# Design review: an antibody Fv against a DUF3343 protein

The target was a DUF3343 domain-containing protein from Bacillota, and the sequence used may represent just one domain of it.

Target sequence: MNHIVTFHTISEALRFERELKIKNLKVELRPVPRKLSSSCGNCAFIDSDELEEVKSIIQEKNLEHDEIYSEKECL

Starting heavy and light variable domains: VH: QVQLQESGPELVKPGASVKISCKASGYTFTDHYMSWVKQSNGKSLEWIGIINPGTGITNYNQKFKGKATLTVDQASSTAYMQLNSLTSEDSAVYYCVRGLGLSDTPAYWGQGTTLTVSS VL: DIVLTQSPSSIYASLGERVTLTCKASQDIDDFLNWFQQKPGKSPKTLIYRSDNLADGVPSRFSGGGSGQDYSLTISSLEFEDIGIYYCLQEEDFPFTFGGGTRLEIK

Predicted structure:
């Protein structure tokens, strides 16, 4: 199961991806699902089991993003 | 070993377009982002943009939006940069560079492609 | 855009001398700083990445340091082969930006 992180800019998405990869966390940038609205056309898919660790990294590194959704919210 | 082989020197007229290639070998092409860098007058270095070879996701320096277009061909492990509407200010050496900014490994540089725009 | 200011612009030093180059960023770049060497007529070569990591095959006389906005490259004992131009690059934020370079020459 995945969570989806949206962004305001592609630069936010790329920086987010970098910081998670440095920590060996699963991350994949994909087109934003049709149900979601975002200024950036790409989002990050992360492992739901790693969500709390990802939130910790967001706070630690002050990673800018828009919203976090569960994959089920995007069906 | 990681190798980035760029296409040969280009001599072109103002207003033309050119497409520079960068053939990668010695690693899995889709595992690393590819950047392009302009070097003017043998000194000034400017980052042009970056592309993810697996997804085609790009990010450009605002100075080069509309000037440069980055693409890849995964089947041939080759990155491309097209430069449009050439002027003499586009005369420079252009490098492809693996791993700038988005990798925990050192960057690897192509040998450079000299572009001369002259009437 | 993050501005990198390299100093000095030129260094004239003797063989065996300890040489230090500096790179100052206009904001905190969290150690996302690389050093490259460019010898005449050649492409740049990575010396240091992530502020203080020595790239493979680079002589141990090279070292990087600093944090925040202030970074340095040190050559512990200058050799003839070290002649060239040294550039820093920040990778903290887009667009990635280079310093203006430091030219290193032997007296």
């Amino acid at each position: 199961m995945n969570h989806i992180v949206t962004f305001h800019t592609i630069s936010e998405a790329l920086r987010f991806e970098r910081e998670l990869k440095i920590k060996n966390l699963k991350v994949e940038l994909r087109p934003v699902p049709r149900k979601l609205s975002s200024s950036c056309g790409n989002c990050a898919f992360i492992d739901s089991d790693e969500l709390e660790e990802v939130k910790s990294i967001i706070q630690e590194k002050n990673l800018e993003h828009d919203e976090i959704y569960s994959e089920k919210e995007c069906l | 070993q990681v190798q980035l082989q760029e296409s040969g020197p280009e001599l072109v007229k103002p207003g033309a377009s050119v497409k520079i290639s960068c053939k990668a070998s010695g690693y899995t092409f889709t595992d690393h982002y590819m950047s392009w860098v302009k070097q003017s007058n043998g000194k000034s270095l400017e980052w042009i943009g970056i592309i993810n070879p697996g997804t085609g996701i790009t990010n450009y320096n605002q100075k080069f939006k509309g000037k440069a277009t980055l693409t890849v061909d995964q089947a041939s492990s080759t990155a491309y940069m097209q430069l449009n509407s050439l002027t003499s200010e586009d005369s420079a050496v252009y490098y492809c560079v693996r791993g700038l900014g988005l990798s925990d490994t050192p960057a690897y540089w192509g040998q450079g492609t000299t572009l001369t725009v002259s009437s | 855009d993050i501005v990198l200011t390299q100093s000095p612009s030129s260094i004239y030093a003797s063989l065996g001398e300890r040489v230090t180059l500096t790179c100052k960023a206009s904001q905190d770049i969290d150690d996302f700083l690389n050093w490259f060497q460019q010898k005449p007529g050649k492409s740049p070569k990575t010396l240091i990445y992530r502020s203080d990591n020595l790239a493979d095959g680079v002589p141990s006389r090279f070292s990087g340091g600093g944090s925040g906005q202030d970074y340095s490259l040190t050559i512990s004992s200058l050799e003839f082969e070290d002649i060239g131009i040294y550039y820093c690059l920040q990778e903290e934020d887009f667009p990635f930006t280079f310093g203006g370079g430091t030219r290193l020459e032997i007296k």

The site was mostly helical, comprising target S11, L14, R15, E17, R18, E19, K21, I22 and K61, with I10 in a loop and L29 and N42 on strands. Numbering ran sequentially along each chain and followed no antibody scheme. Each effect came from comparing predicted interfaces, so neither structures nor outcomes were measured.

## The helical face and its charged residues

The first design combined heavy Y33H, light R50V and light E92D. Heavy Y33 had rested on target L14 and E17, hydrogen bonding to the latter, and light R50 had grazed target I22. Light E92 had formed a salt bridge with target R15 and a backbone hydrogen bond with R18. The predicted verdict was a large loss. No reliable pose emerged to show which contact mattered, and the starting design was kept.

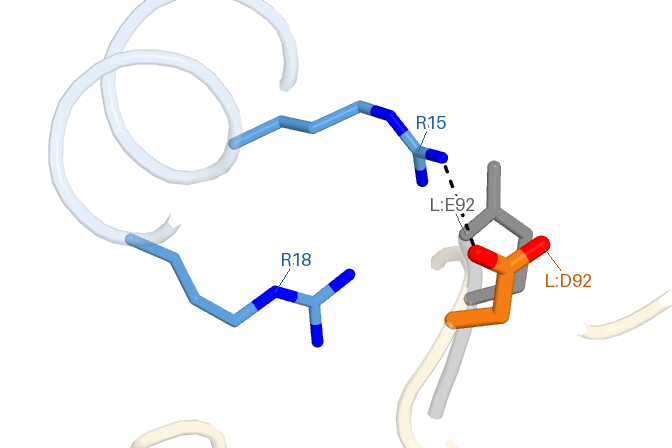
Light E92D beside target R15 and R18, with the old side chain gray, the new one orange and target residues blue. Only one of the repeated predictions is pictured each time, with dashes for its possible hydrogen bonds; a bond that most other predictions lack is treated as absent in the text.

Heavy I50Y and L102V changed, respectively, a glancing contact with target L14 and a leucine lying against target L14 and R18. With both introduced, the modelled complex was far weaker. The Fv could not be placed with confidence. Crowding by tyrosine or the shorter reach of valine might have been responsible.

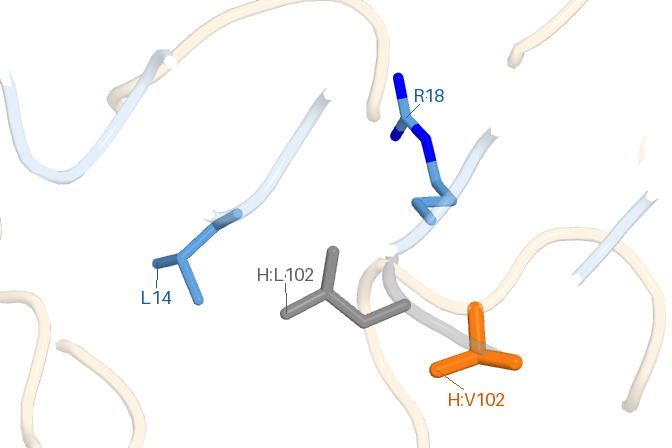
Heavy L102V, overlaid on the earlier pose, with target L14 and R18.

Heavy I57R came with light F32I and R50L. Heavy I57 had nestled among target I10, L29 and N42, light F32 had covered target R18 and I22, and light R50 had skimmed I22. The prediction placed this design far below the start, with no dependable pose. A long, charged arginine plausibly suited the largely nonpolar patch poorly, although its effect was not isolated.

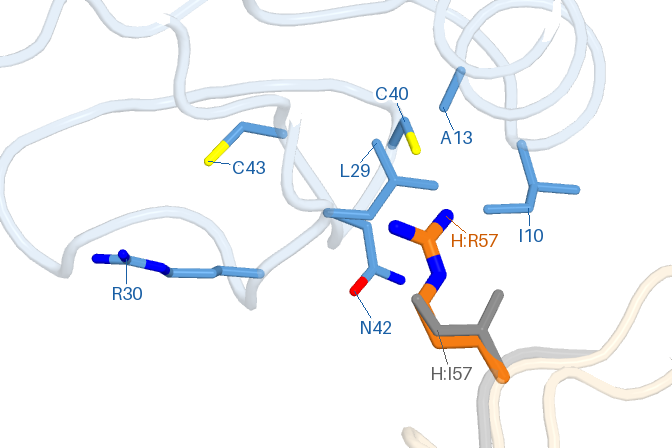
Heavy I57R, overlaid on the earlier pose, among target residues including I10, L29 and N42.

Heavy Y33L, light R50H and light F94Y replaced the tyrosine on target L14 and E17, the arginine near target I22 and a phenylalanine against target S11 and L14. With these swapped in, the Fv ended up a far weaker predicted binder. Its position was uncertain, but leucine could not have supplied the tyrosine's hydroxyl, one possible cost.

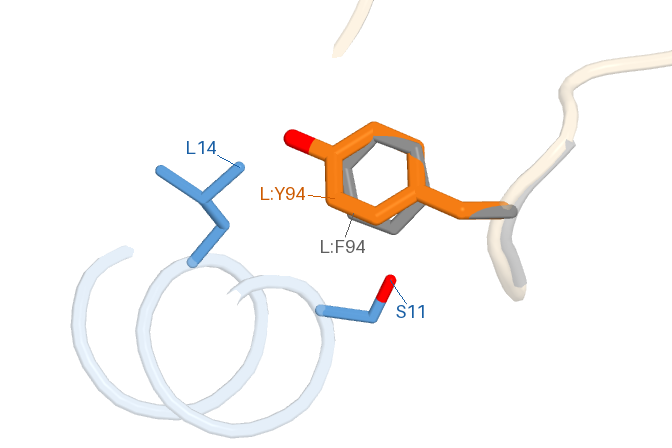
Light F94Y, laid onto the earlier pose, beside target S11 and L14.

Light D30A and E92D altered two acidic residues, which had formed salt bridges with target K61 and R15 respectively. The predicted call was sharply reduced binding. No trustworthy pose remained. Alanine removed a charge whereas aspartate only shortened its reach, so losing the partner for target K61 was a reasonable, unproven explanation.

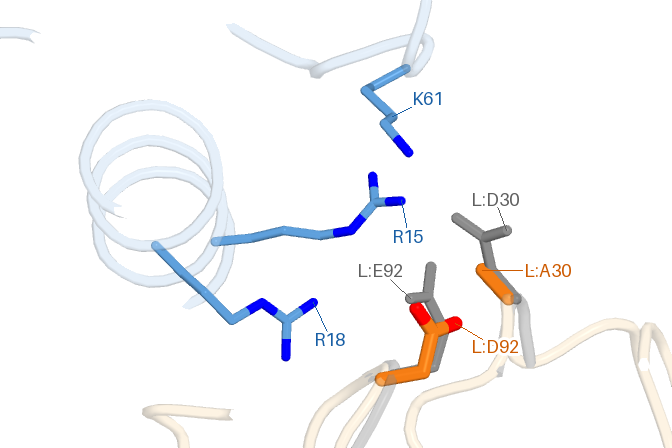
Light E92D and D30A, laid onto the earlier pose, with target R15, R18 and K61.

## The surface around target I10 and L14

Heavy I50V, N52R and I57Y all lay in CDR-H2. Heavy I50 and N52 had only brushed target L14 and E17 respectively, while heavy I57 had sat against target I10, L29 and N42. Carrying these mutations, the Fv was severely impaired in predicted binding relative to the start. The new contacts could not be established, though two larger side chains may have crowded this loop against the target.

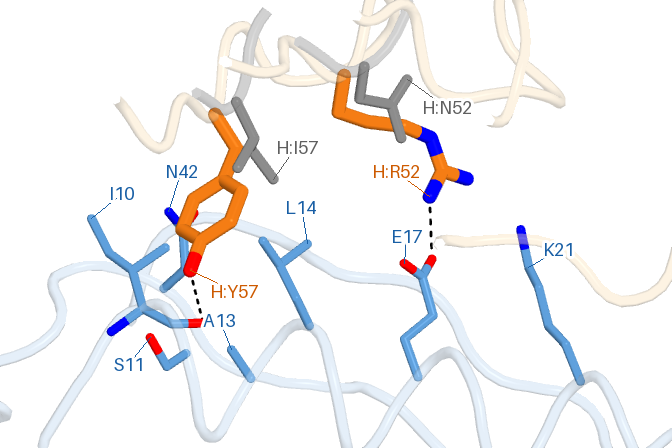
Heavy I57Y and N52R with target residues including I10, L14, E17 and N42.

Heavy I50L was joined by light F32N and F94Y. The isoleucine had lain at the edge of target L14, with light F32 against target R18 and I22 and light F94 against target S11 and L14. The computed verdict was a large loss. Both light mutations added polarity to nonpolar contacts, but without a credible pose the cause stayed unresolved.

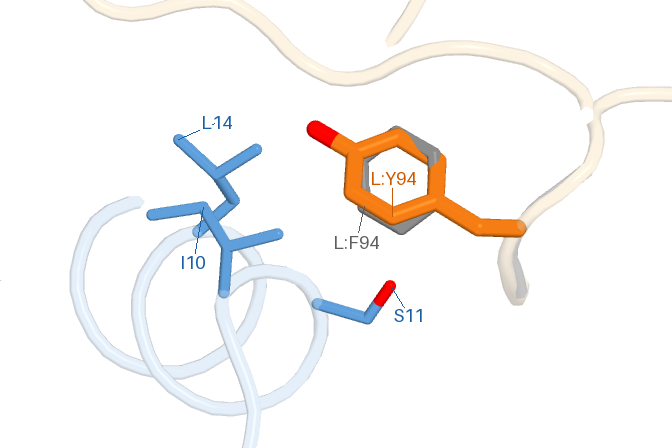
Light F94Y, superimposed on the earlier pose, near target I10, S11 and L14.

Heavy Y33V and light F94I replaced two rings that had shared target L14 and also reached target E17 and S11 respectively. When they were introduced, the predicted complex was far weaker, and the start remained the best design so far. No pose was convincing. The smaller, branched side chains probably could not cover the same surface, and valine offered no side-chain hydrogen bond.

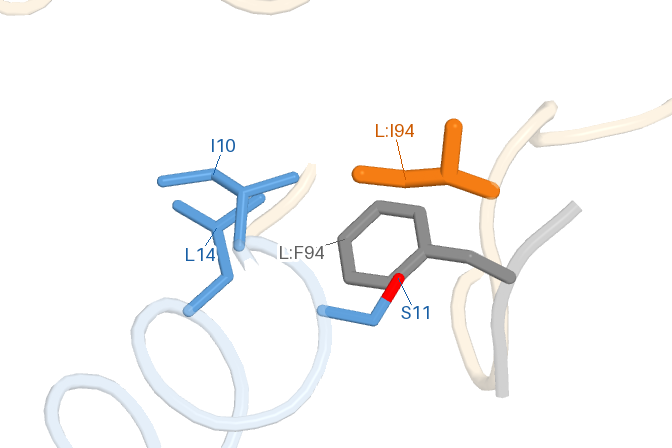
Light F94I beside target I10, S11 and L14.

## CDR-H3 and the loops around target R18

Heavy L102I came with light I29V and D93Y. Heavy L102 had leaned on target L14 and R18, while neither light residue had made a lasting target contact. The prediction placed this design above the start, and all three mutations were carried forward. Heavy I102 only skimmed target L14, E17, R18 and K21. Light E92 lost its backbone hydrogen bond to target R18 and came near the similarly charged target E19. These contacts did not explain the gain, and no single mutation could be credited.

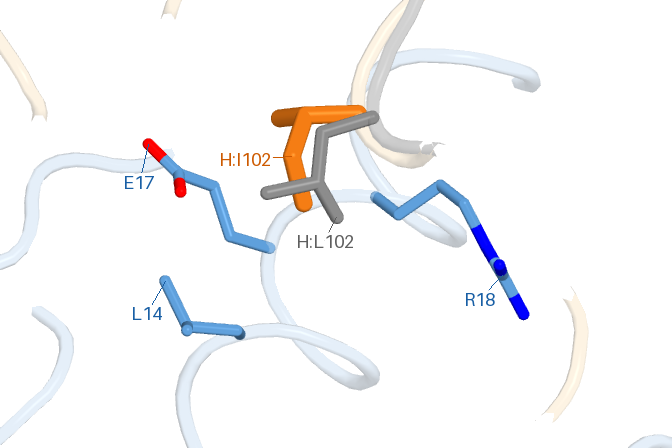
Heavy L102I with target L14, E17 and R18.

On that background, heavy Y33E, light F32R and light F94L removed the rings lying on target L14 and E17, R18 and I22, and S11 and L14 respectively. The swaps left a far weaker predicted binder, with no settled pose. Repulsion was a plausible contributor, since the previous arrangement would have put glutamate near target E17 and arginine near target R18.

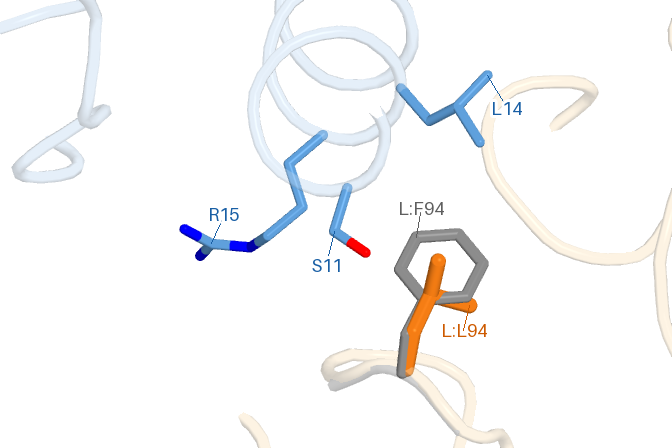
Light F94L, superimposed on the earlier pose, with target S11, L14 and R15.

Heavy T58F and G101F were combined with light F94Y. Heavy T58 had grazed target I10, heavy G101 had made a backbone hydrogen bond with target R18, and light F94 had covered target S11 and L14. The predicted call was reduced binding. Heavy F101 lay against target L14 and R18 without that hydrogen bond, and light R50 settled onto target I22. Heavy F58 and light Y94 kept their predecessors' contacts. The added bulk or hydroxyl may have carried a cost, but the contacts alone did not explain the decline.

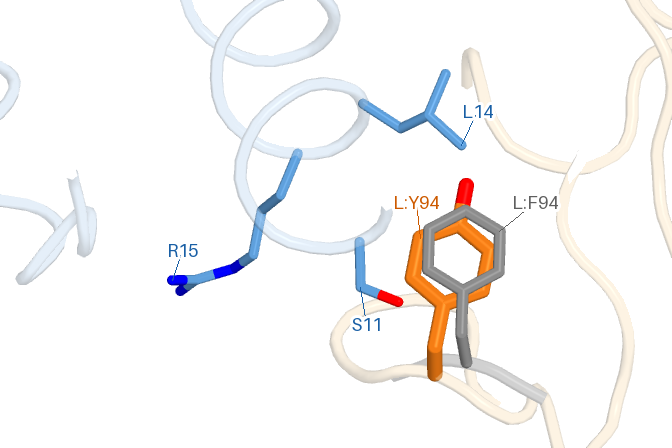
Light F94Y near target S11, L14 and R15.

Heavy T58L and G101L replaced the same threonine beside target I10 and the glycine bonded to target R18. Carrying both, the Fv was greatly improved in predicted binding and became the best design so far. Heavy L101 traded the backbone hydrogen bond for packing against target L14 and R18, while heavy L58 still only brushed target I10. Light R50 closed onto target I22, and light D30 came near the like charge of target E19.

Leucine at heavy 101 probably filled space against target L14 and the nonpolar stem of R18, perhaps fitting more easily than a rigid ring. That made it the likelier contributor, although the two leucines were never tested separately.

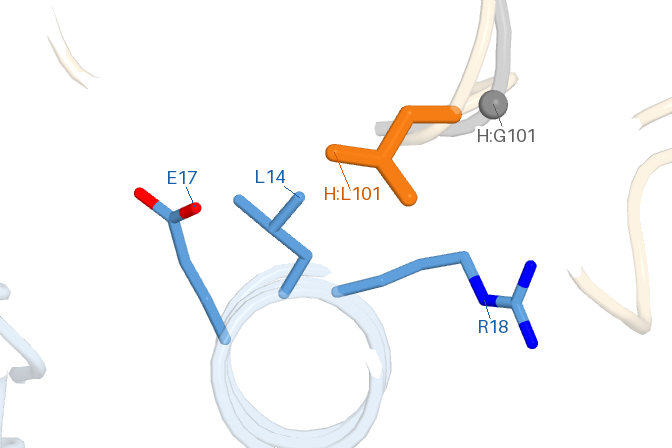
Heavy G101L with target L14, E17 and R18.

Heavy L101V and light F32W changed two neighbors of target R18, the leucine also touching target L14 and the phenylalanine target I22. Modelling placed the pair below the best design so far. Heavy V101 lost target L14 and scarcely reached R18, whereas light W32 kept both its contacts. Heavy I102 gained packing against target E17 and K21, and light D30 no longer sat close to target E19. Valine's shorter reach seemed the likeliest cost.

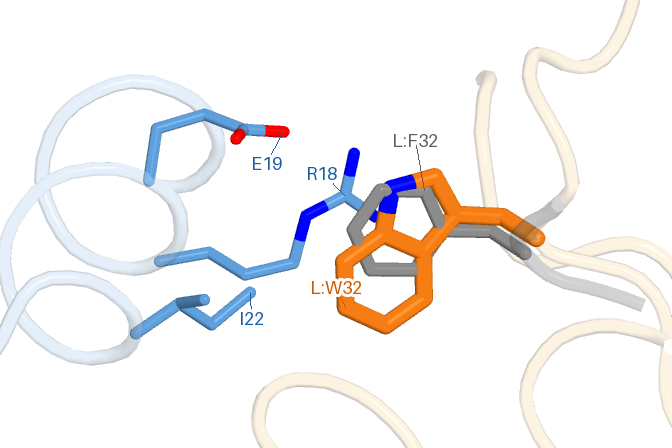
Light F32W beside target R18, E19 and I22.

Heavy N59R, L101P and I102P came next. Heavy N59 had contacted target I10 and L14 and hydrogen bonded to S11. Heavy L101 had lain on target L14 and R18, and heavy I102 on R18. With the three introduced, the predicted complex was far weaker and lacked a reliable pose. Consecutive prolines could have distorted CDR-H3, and arginine may have been too long for the asparagine's place.

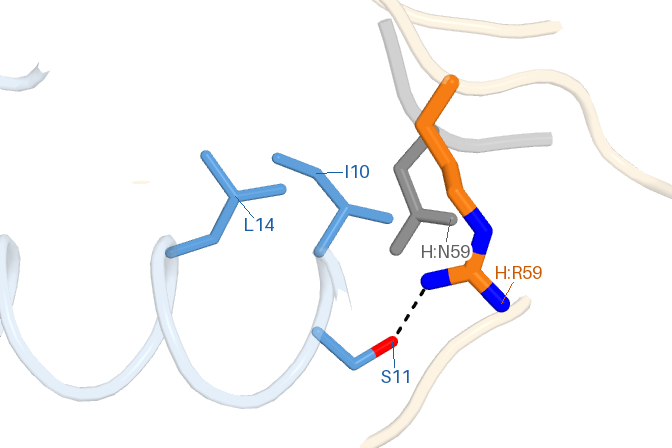
Heavy N59R with target I10, S11 and L14.

## The heavy periphery and the light-chain contacts

Heavy H32Y and T105W changed CDR-H1 and CDR-H3 residues that had made no consistent contact with the target. The predicted verdict was a loss. Neither new ring found a steady partner, though heavy I102 gained contact with target K21. The contacts did not account for the result, leaving an indirect effect on loop shape as one possibility.

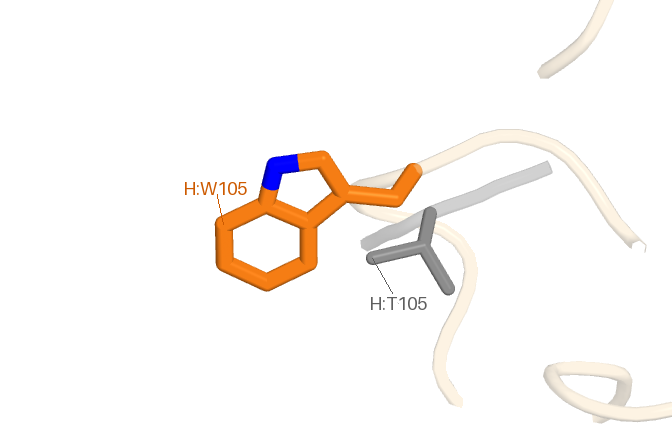
Heavy T105W, with no target residue close enough to be drawn.

Light F32P and E92D replaced the ring on target R18 and I22 and a glutamate that by then formed salt bridges with both target R15 and R18, close to E19. With these swapped in, the Fv was predicted to bind about as well as the best design so far, and the pair was not retained. Light P32 kept target R18, but both it and light R50 lost their packing on target I22. Light D92, still near target E19, kept both salt bridges and added backbone hydrogen bonds to both arginines. Light Y93 reached target R15, and heavy I102 reached target E17 and K21. These gains may have offset the lost packing.

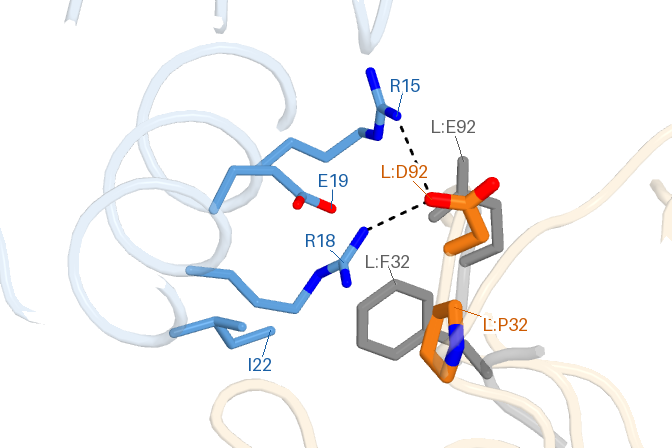
Light E92D and F32P with target R15, R18, E19 and I22.

## The interface as a whole

The best design overall carried heavy T58L, G101L and L102I with light I29V and D93Y. Its predicted binding was far better than that of the start, and its interface was modelled with moderate confidence.

Final sequences: VH: QVQLQESGPELVKPGASVKISCKASGYTFTDHYMSWVKQSNGKSLEWIGIINPGTGILNYNQKFKGKATLTVDQASSTAYMQLNSLTSEDSAVYYCVRGLLISDTPAYWGQGTTLTVSS VL: DIVLTQSPSSIYASLGERVTLTCKASQDVDDFLNWFQQKPGKSPKTLIYRSDNLADGVPSRFSGGGSGQDYSLTISSLEFEDIGIYYCLQEEYFPFTFGGGTRLEIK

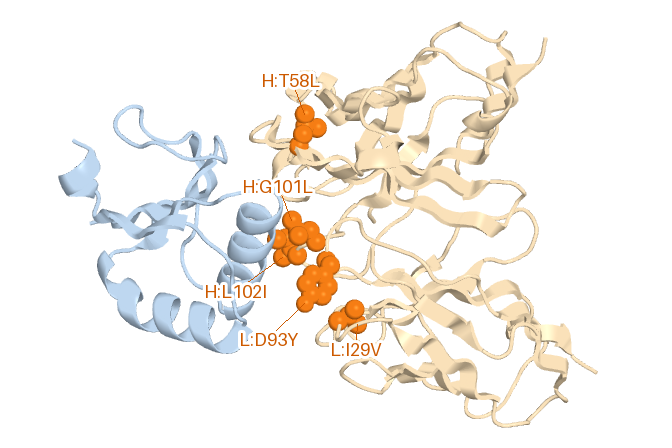
The final complex, with the target pale blue, the binder pale orange and side chains that differ from the start as orange spheres.

The predictions favored nonpolar cover over target L14 and R18, bordered by polar partners. Leucine at heavy 101 featured in a better design than glycine, valine, phenylalanine or proline did, with isoleucine beside it at heavy 102. Heavy Y33 supplied a ring and a hydrogen bond to target E17, heavy N59 a small amide for target S11, heavy I57 an aliphatic contact with target I10 and L29, and light F94 a ring against target S11 and L14.

On the charged side, the predictions favored acidic residues at light 30 for target K61 and at light 92 for target R15 and R18, alongside the backbone hydrogen bond between light E91 and target R18. Light F32 and R50 covered target I22, although that ring proved dispensable in one design with light D92.

Every design that replaced heavy Y33, I50, I57 or N59, or light D30, R50 or F94, fared worse, always with other mutations present. With that caveat, the predictions favored keeping those residues and avoiding prolines in CDR-H3, added aromatic bulk at the heavy periphery, and like charges at heavy 33 and light 32, facing target E17 and R18.